# Designing a minibinder against a Burkholderiales ester cyclase

Our target is an ester cyclase from Burkholderiales, or possibly one domain of it.

Target sequence: MPNSAENIAITRRLSAAIGNKDFEAIGQLISPNYAHARPGLADTLPSIVPKGPKPADPVQGFLAAIEAVHANFETWHVIVDEEVASGDTVVSRQRIVGRYRYRVEGSSIDKPAFEFPMVVMFKIKDSRVVRVWALGDELGFLKALGIAVPPLRKALP

Starting binder: GFKFFLKKLDDDDDDDDDDDKLYKEFLRRVMEYIERLLEEYFELDDVSEEEREREFRSLLSIVMVTLPFSFDFFPGFDLNKFQKLARKVFR

The predicted pose of the binder on its target:
């Protein structure tokens, strides 16, 4: 019999630990071989932001990202709306619900509240999350924060 | 636009910490990249300096709010410190 209920419980514990800043629990719930992919703006960041050396420890890289999230967002909570589990995979339809910690430059709204719908695909191995693939409504997220994407003035020839 | 913010970065308070020099260099590289994006994808010859500055700020805002989702930071990089510097310069 598949361990679908156990795998769902693992992903729910990880989601809760992220929102609660429970770094010890996060470290116990993710694999030392953890890998993460987030198509969209994350694919753009390597070409926009200068990079230092990659972390030697993927767990430490993930923990640093979660720490930065909480430093930039006053609240950051994962709400799980639906889940489907099959084999080693859990697919979760989620919303990140939170509040940015600062005024976004150019916005009249201080500390804007937002919802960020996303689909997260988890791979579970040895009762730990070993891989995540996630896709979110990033345009909706930017709009909720009051960020306008500049219009293109000149299309490529 | 870019020249204004570059001057603010160069006029910023000196810290005694070598890490502050590292974060200033990273911010400079981000600003240079944004300037290249503006030149490549936007017609700058016909826009006011105010409009150019507004578009620069918008692209920077996109970068700054999306940084926490990057998983490729090296050990010891303090994203919070970098973002505080950026907010000070782009105030």
């Amino acid at each position: 019999m598949p361990n679908s209920a156990e795998n769902i419980a693992i992903t729910r514990r990880l989601s809760a630990a992220i929102g609660n800043k429970d770094f010890e629990a996060i470290g116990q719930l993710i694999s030392p071989n953890y890998a993460h992919a987030r198509p969209g703006l994350a694919d753009t960041l390597p070409s926009i932001v200068p990079k230092g050396p990659k972390p030697a420890d993927p767990v430490q890289g993930f923990l640093a990202a979660i720490e930065a999230v909480h430093a930039n967002f006053e609240t950051w909570h994962v709400i799980v709306d639906e889940e489907v589990a099959s084999g080693d995979t859990v697919v979760s339809r989620q919303r990140i619900v939170g509040r940015y910690r600062y005024r976004v430059e150019g916005s009249s709204i201080d500390k804007p509240a937002f919802e960020f719908p996303m689909v997260v695909m988890f791979k579970i191995k040895d009762s730990r999350v070993v891989r995540v693939w996630a896709l979110g409504d990033e345009l909706g997220f930017l709009k909720a924060l009051g960020i306008a994407v500049p219009p293109l003035r000149k299309a490529l020839p | 636009g870019f020249k204004f913010f570059l001057k603010k970065l160069d006029d910023d308070d000196d810290d005694d910490d070598d890490d502050d020099k590292l974060y200033k260099e990273f911010l400079r590289r981000v600003m240079e990249y944004i300037e290249r994006l503006l030149e490549e994808y936007f017609e700058l010859d016909d826009v006011s300096e105010e409009e150019r500055e507004r578009e620069f700020r918008s692209l920077l805002s996109i970068v700054m709010v999306t940084l926490p989702f990057s998983f490729d930071f090296f050990p010891g990089f303090d994203l919070n410190k970098f973002q505080k510097l950026a907010r000070k310069v782009f105030r």

All structures and binding effects here are computed predictions, which only experiments could confirm.

## Helices 2 and 3 and the nearby loops

Our first trial makes two swaps in the binder's loops, F42Y and D72P. The starting design, our baseline, has no reliable placement on the target, so we cannot say what either old residue touches. After these swaps, the predicted affinity is about the same. Adding a hydroxyl and trading a charge for a rigid proline leaves the placement uncertain, and we keep neither.

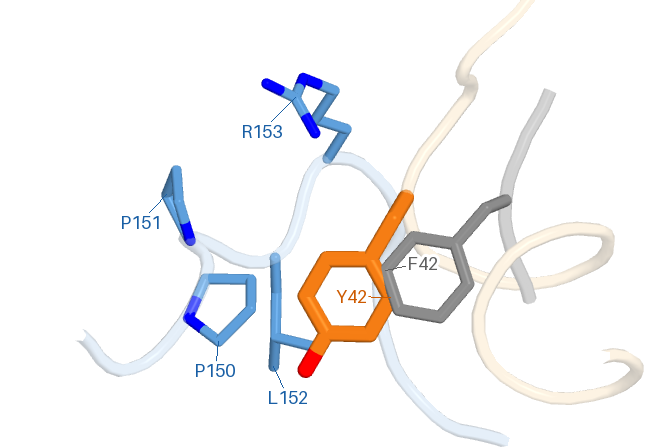
F42Y is shown with the old side chain in gray, the new one in orange, and target residues P150, P151, L152 and R153 in blue. The close-ups each come from a single predicted structure, whose polar contacts are dashed; some don't hold up in repeat predictions, and the text doesn't count them.

Trial 2 is V65W, which enlarges a helix 3 valine whose partners are unknown. The swap makes predicted binding weaker. Perhaps tryptophan is too bulky here, but we have no dependable contacts to check that against.

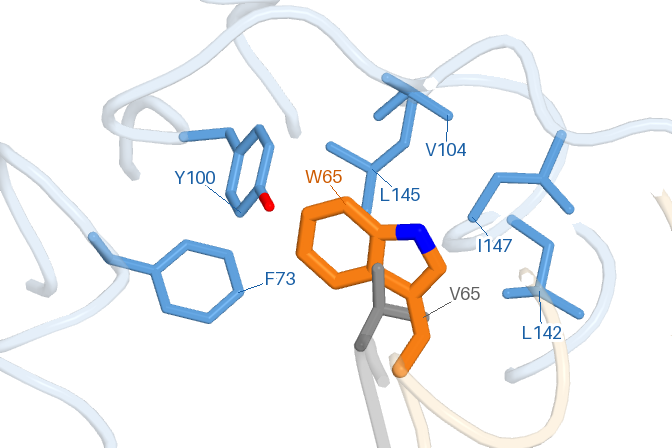
V65W appears with target residues F73, Y100, L145 and I147.

Trial 3 pairs Y41E in helix 2 with S58I in helix 3, again without known contacts. Built from the baseline, this variant is expected to be neither appreciably stronger nor weaker as a binder. Its placement stays unresolved, and we set it aside.

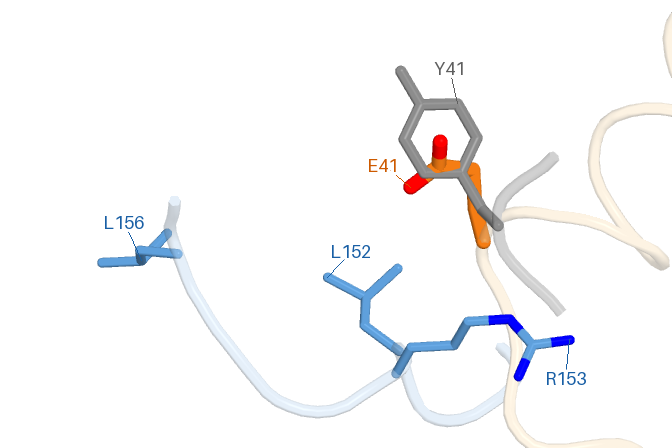
Y41E appears with target residues L152, R153 and L156.

Trial 4 removes two aromatic rings of uncertain role, through Y33L in helix 2 and F74P in a loop. Afterward, the computed affinity is essentially unchanged. There are still no trustworthy contacts to interpret, and the baseline stands.

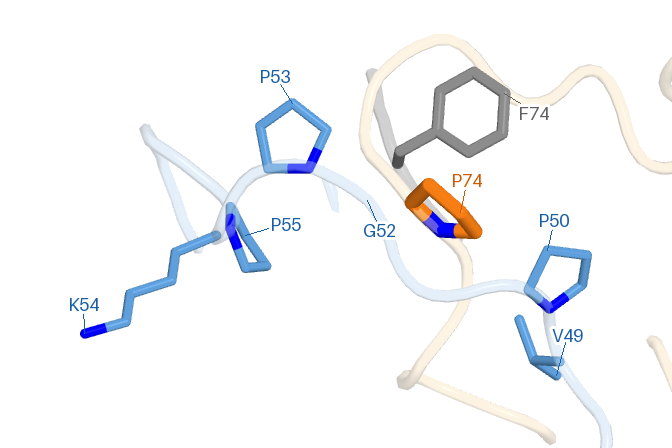
F74P is drawn with target residues V49, P50, G52 and P53.

Trial 5 returns to the binder's V65, its partners still unknown, with V65T. This makes modelled binding weaker, and no clear pose emerges. Threonine has nearly valine's shape but is polar. Taken with the tryptophan result, that suggests a preference for something both compact and nonpolar.

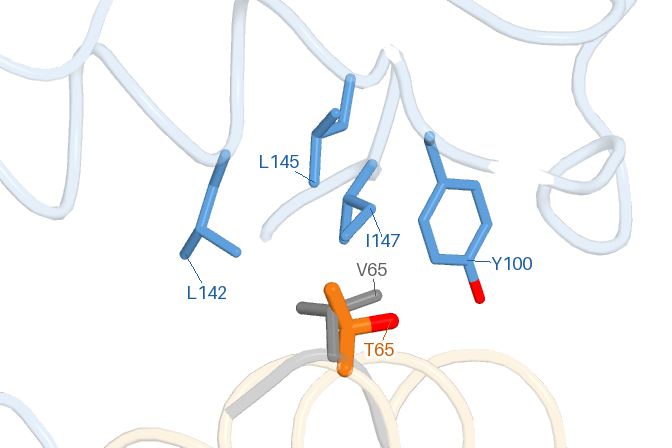
V65T is drawn with target residues Y100, L142, L145 and I147.

Trial 6 combines R57Q and V63T, at helix 3 positions with no established partners. The variant is predicted to bind about as well as the baseline. We can now see contacts, with Q57 against the target's E105 and T63 against its L45, but they bring no evident advantage, so neither swap is kept.

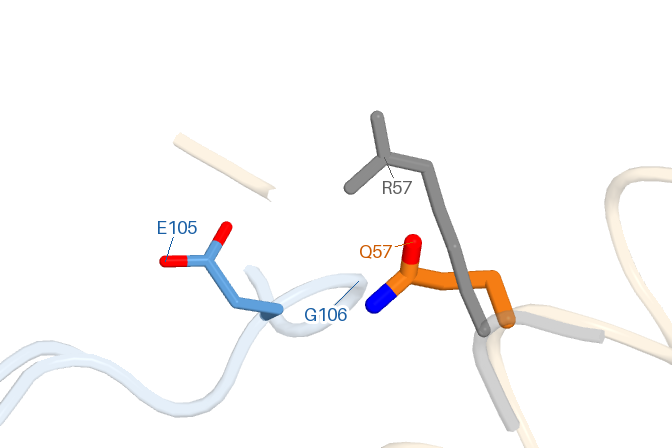
R57Q appears with target residues E105 and G106.

## Helix 4 and the loop before it

Trial 7, F90E, puts an acid in place of a helix 4 ring whose contacts we cannot assign. After the swap, the expected affinity is about the same. The pose remains undefined, and we stay with the starting sequence.

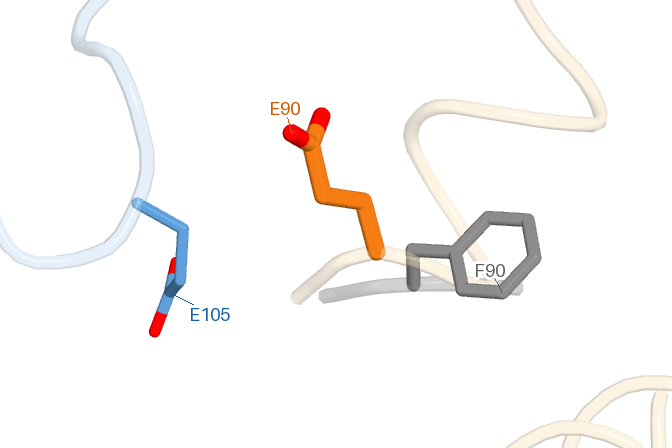
F90E is shown with the target's E105.

Trial 8 is L79W, also in helix 4, where the leucine likewise has no known partner. It makes predicted binding far stronger, and this variant becomes the baseline. W79 lies against A68, A71 and N72 on a target helix. Alanines leave room for a broad, flat ring to approach, so the indole plausibly anchors the binder in a defined position.

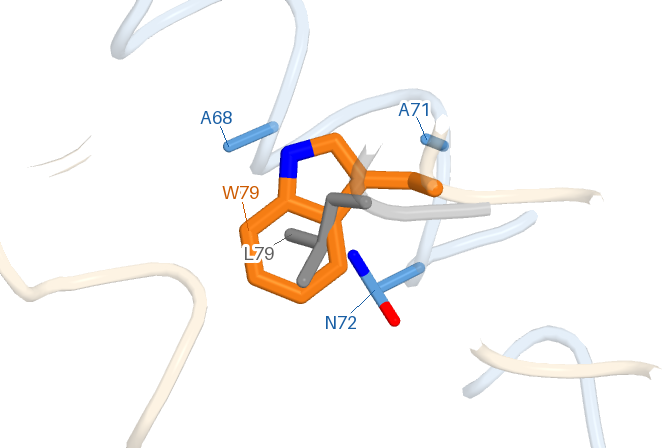
L79W appears with target residues A68, A71 and N72, with the earlier binder superimposed on the variant's pose.

Trial 9, P75I, replaces a loop proline that touches the target's P55, Q60 and A64. Compared with the baseline, this variant is the weaker binder in the prediction. I75 keeps the target's P55 and forms a backbone hydrogen bond with its P53, but leaves Q60 and A64. Proline may hold the loop in a shape worth more than the added bond.

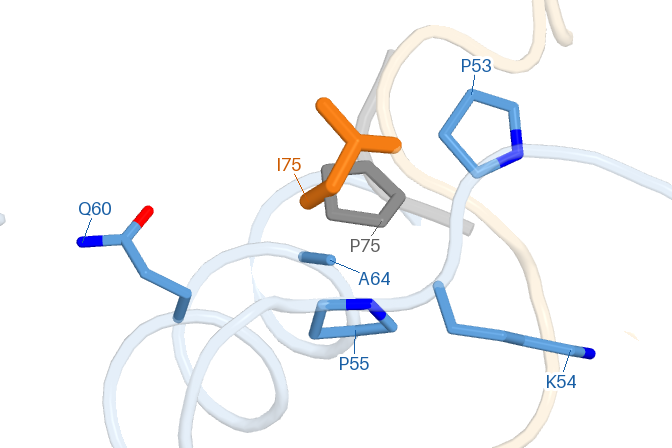
P75I is drawn with target residues P53, P55, Q60 and A64.

## The face of helix 3

Trial 10 combines L59G and I62F. The binder's L59 rests on the target's P150, while I62 meets the target's L142, I147 and V149. After both swaps, the computed affinity is much lower. G59 has no lasting contact, and F62 keeps L142 but exchanges its other partners for the target's L41. Glycine may loosen the helix, and the ring may fit poorly, but we cannot separate their effects.

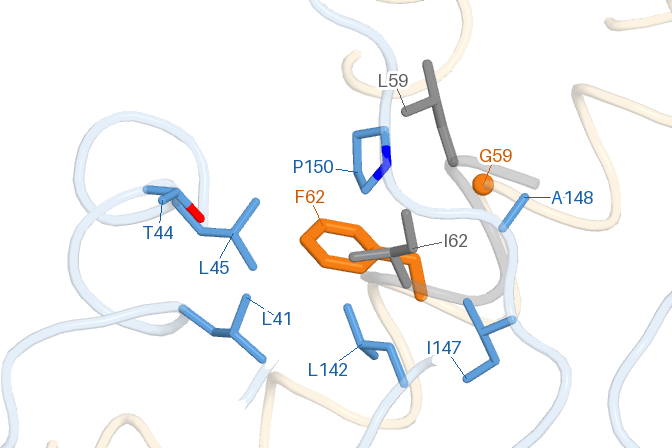
L59G and I62F appear with target residues L41, L142, I147 and P150.

Trial 11 makes V65F and the loop swap F71L. In the baseline, V65 nestles among the target's Y100, L145 and I147, and F71 touches its H36 and A65. The pair makes predicted binding far weaker, and the binder no longer settles into a reliable pose. Crowding at position 65 would agree with the tryptophan trial, although losing the F71 ring could also be responsible.

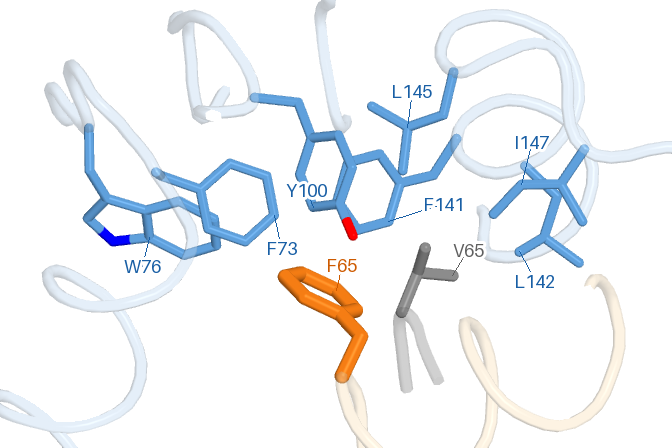
V65F is shown with target residues Y100, F141, L145 and I147.

## Position 83 together with helix 3

Trial 12 pairs T66L with Q83R. T66 touches the target's L41, while Q83, in helix 4, hydrogen-bonds to the target's N72 and leans on its Y102. The variant is modelled as roughly the baseline's equal and is not carried forward. Both positions retain their partners, and R83 adds a hydrogen bond to the target's Y100. Notice that an extra bond need not bring a net gain.

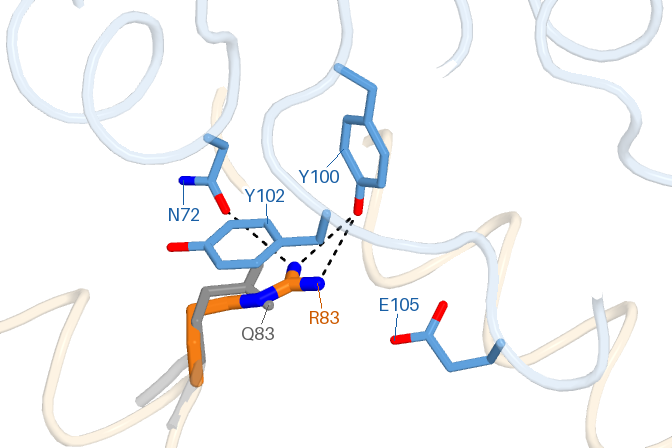
Q83R appears with target residues N72, Y100, Y102 and E105.

Trial 13 is S58H with Q83A. S58 sits against the target's P150, and Q83 engages its N72 and Y102. After these swaps, the predicted affinity is far lower. H58 only grazes P150, the binder's neighboring L59 loses that proline, and A83 makes no consistent contact. Histidine may be too large, alanine too short, or both.

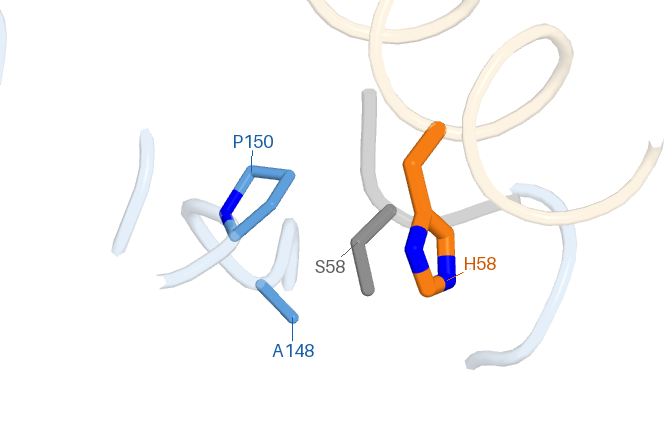
S58H is drawn with target residues A148 and P150.

Trial 14 combines E55V and Q83L. E55 forms a salt bridge with the target's R153, and Q83 has the partners we just saw. The swaps make computed binding much weaker. V55 touches the target's P150 and L83 still meets its Y102, but the salt bridge and the N72 hydrogen bond are gone. Nonpolar contact seems a poor substitute at one or both sites.

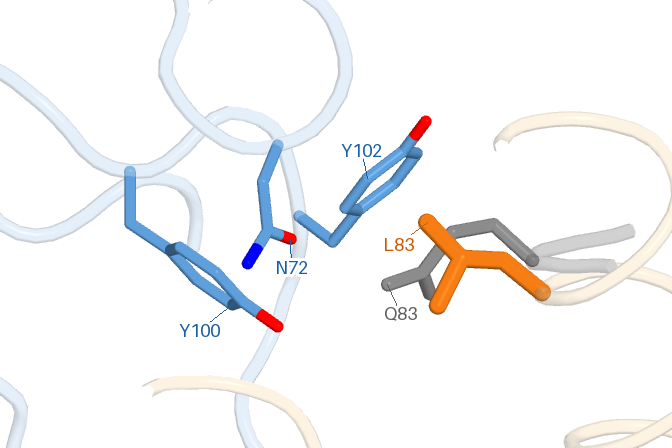
Q83L is shown with target residues N72, Y100 and Y102.

Trial 15 makes T66M and Q83K, starting again from threonine on the target's L41 and glutamine on its N72 and Y102. This variant is predicted to be the stronger binder, so both swaps join W79 in the baseline.

M66 reaches the target's E138 and F141 as well as L41. K83 keeps Y102, hydrogen-bonds to the target's N72 and Y100, and forms a salt bridge with its E105. Recall that the leucine and arginine pair also reached Y100, without benefit. The likelier explanations are therefore methionine's flexible reach and lysine's charge pairing, though no variant isolates either.

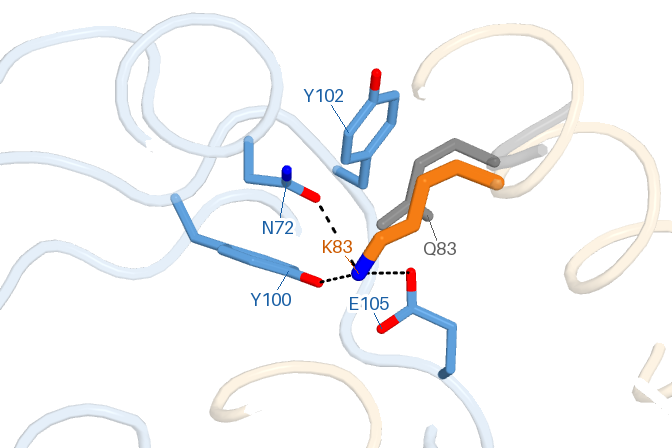
Q83K appears with target residues N72, Y100, Y102 and E105.

## Positions 61 and 43

Trial 16 is S61N, in helix 3. The serine hydrogen-bonds to the backbone of the target's E105 and touches its I147. After the swap, the modelled affinity is lower. N61 preserves both interactions and adds the target's V104, but the binder's L60 and M64 come away from E105, and its R57 leaves the target's G106. The larger amide may be nudging this target loop aside.

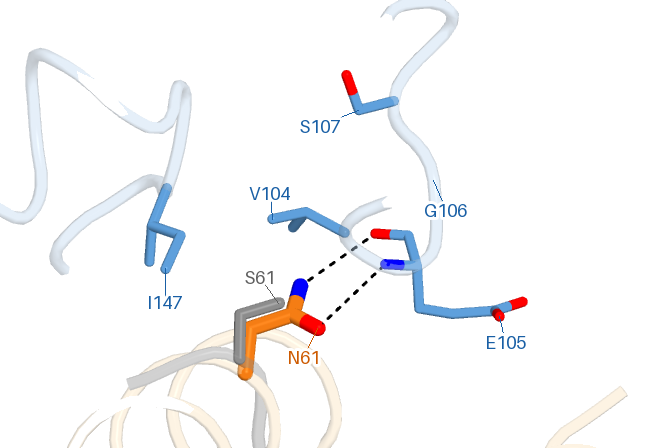
S61N is drawn with target residues V104, E105, G106 and I147.

Trial 17, E43D, shortens an acidic loop residue that has no persistent target contact. It makes predicted binding little different, and the baseline stays. D43 does touch the target's K154, but that contact is probably too peripheral to matter much.

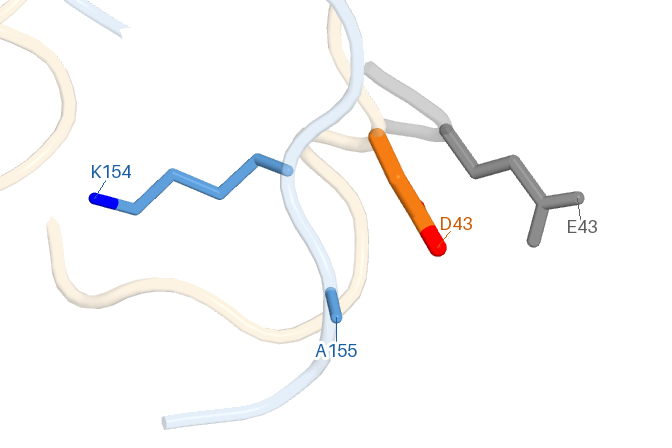
E43D is shown with target residues K154 and A155.

## The interface as a whole

The best design overall comes from trial 15 and carries T66M, L79W and Q83K. Its modelled interface is well defined, and it is predicted to bind far more strongly than the starting design.

Final binder: GFKFFLKKLDDDDDDDDDDDKLYKEFLRRVMEYIERLLEEYFELDDVSEEEREREFRSLLSIVMVMLPFSFDFFPGFDWNKFKKLARKVFR

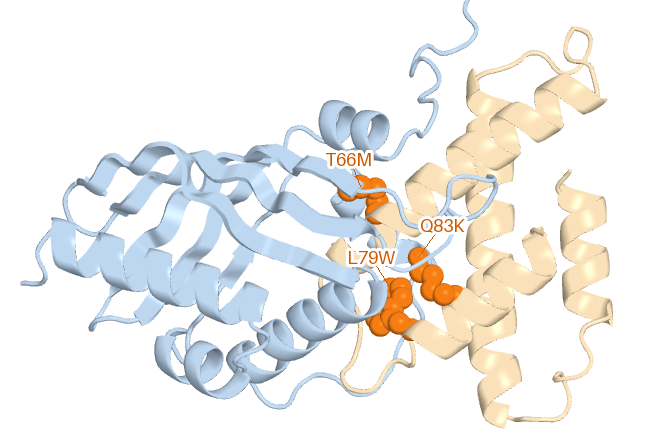
The whole complex shows the target in pale blue and the binder in pale orange, with the T66M, L79W and Q83K side chains as orange spheres.

So what does this target want? Most clearly, the predictions favor tryptophan at binder position 79, lying against the target's A68, A71 and N72. They also favor, as a pair, a flexible hydrophobic methionine at 66 and a lysine at 83 that can reach the target's N72, Y100 and E105.

Along helix 3, they favor keeping a compact, nonpolar valine at 65 and a small hydrogen-bonding serine at 61, with proline at 75 in the following loop. Support for the binder's acidic E55, small S58 and hydrophobic L59, I62 and F71 is less direct, because each changes only alongside another residue. Its F69 sits among the target's F73, W76, F116 and F141, though no trial tests that ring.

The predictions argue against bulk or polarity at 65, a larger residue at 61, and combinations that strip the hydrogen bonding from 83. They favor side chains that add contact with this target while preserving the fit of their neighbors.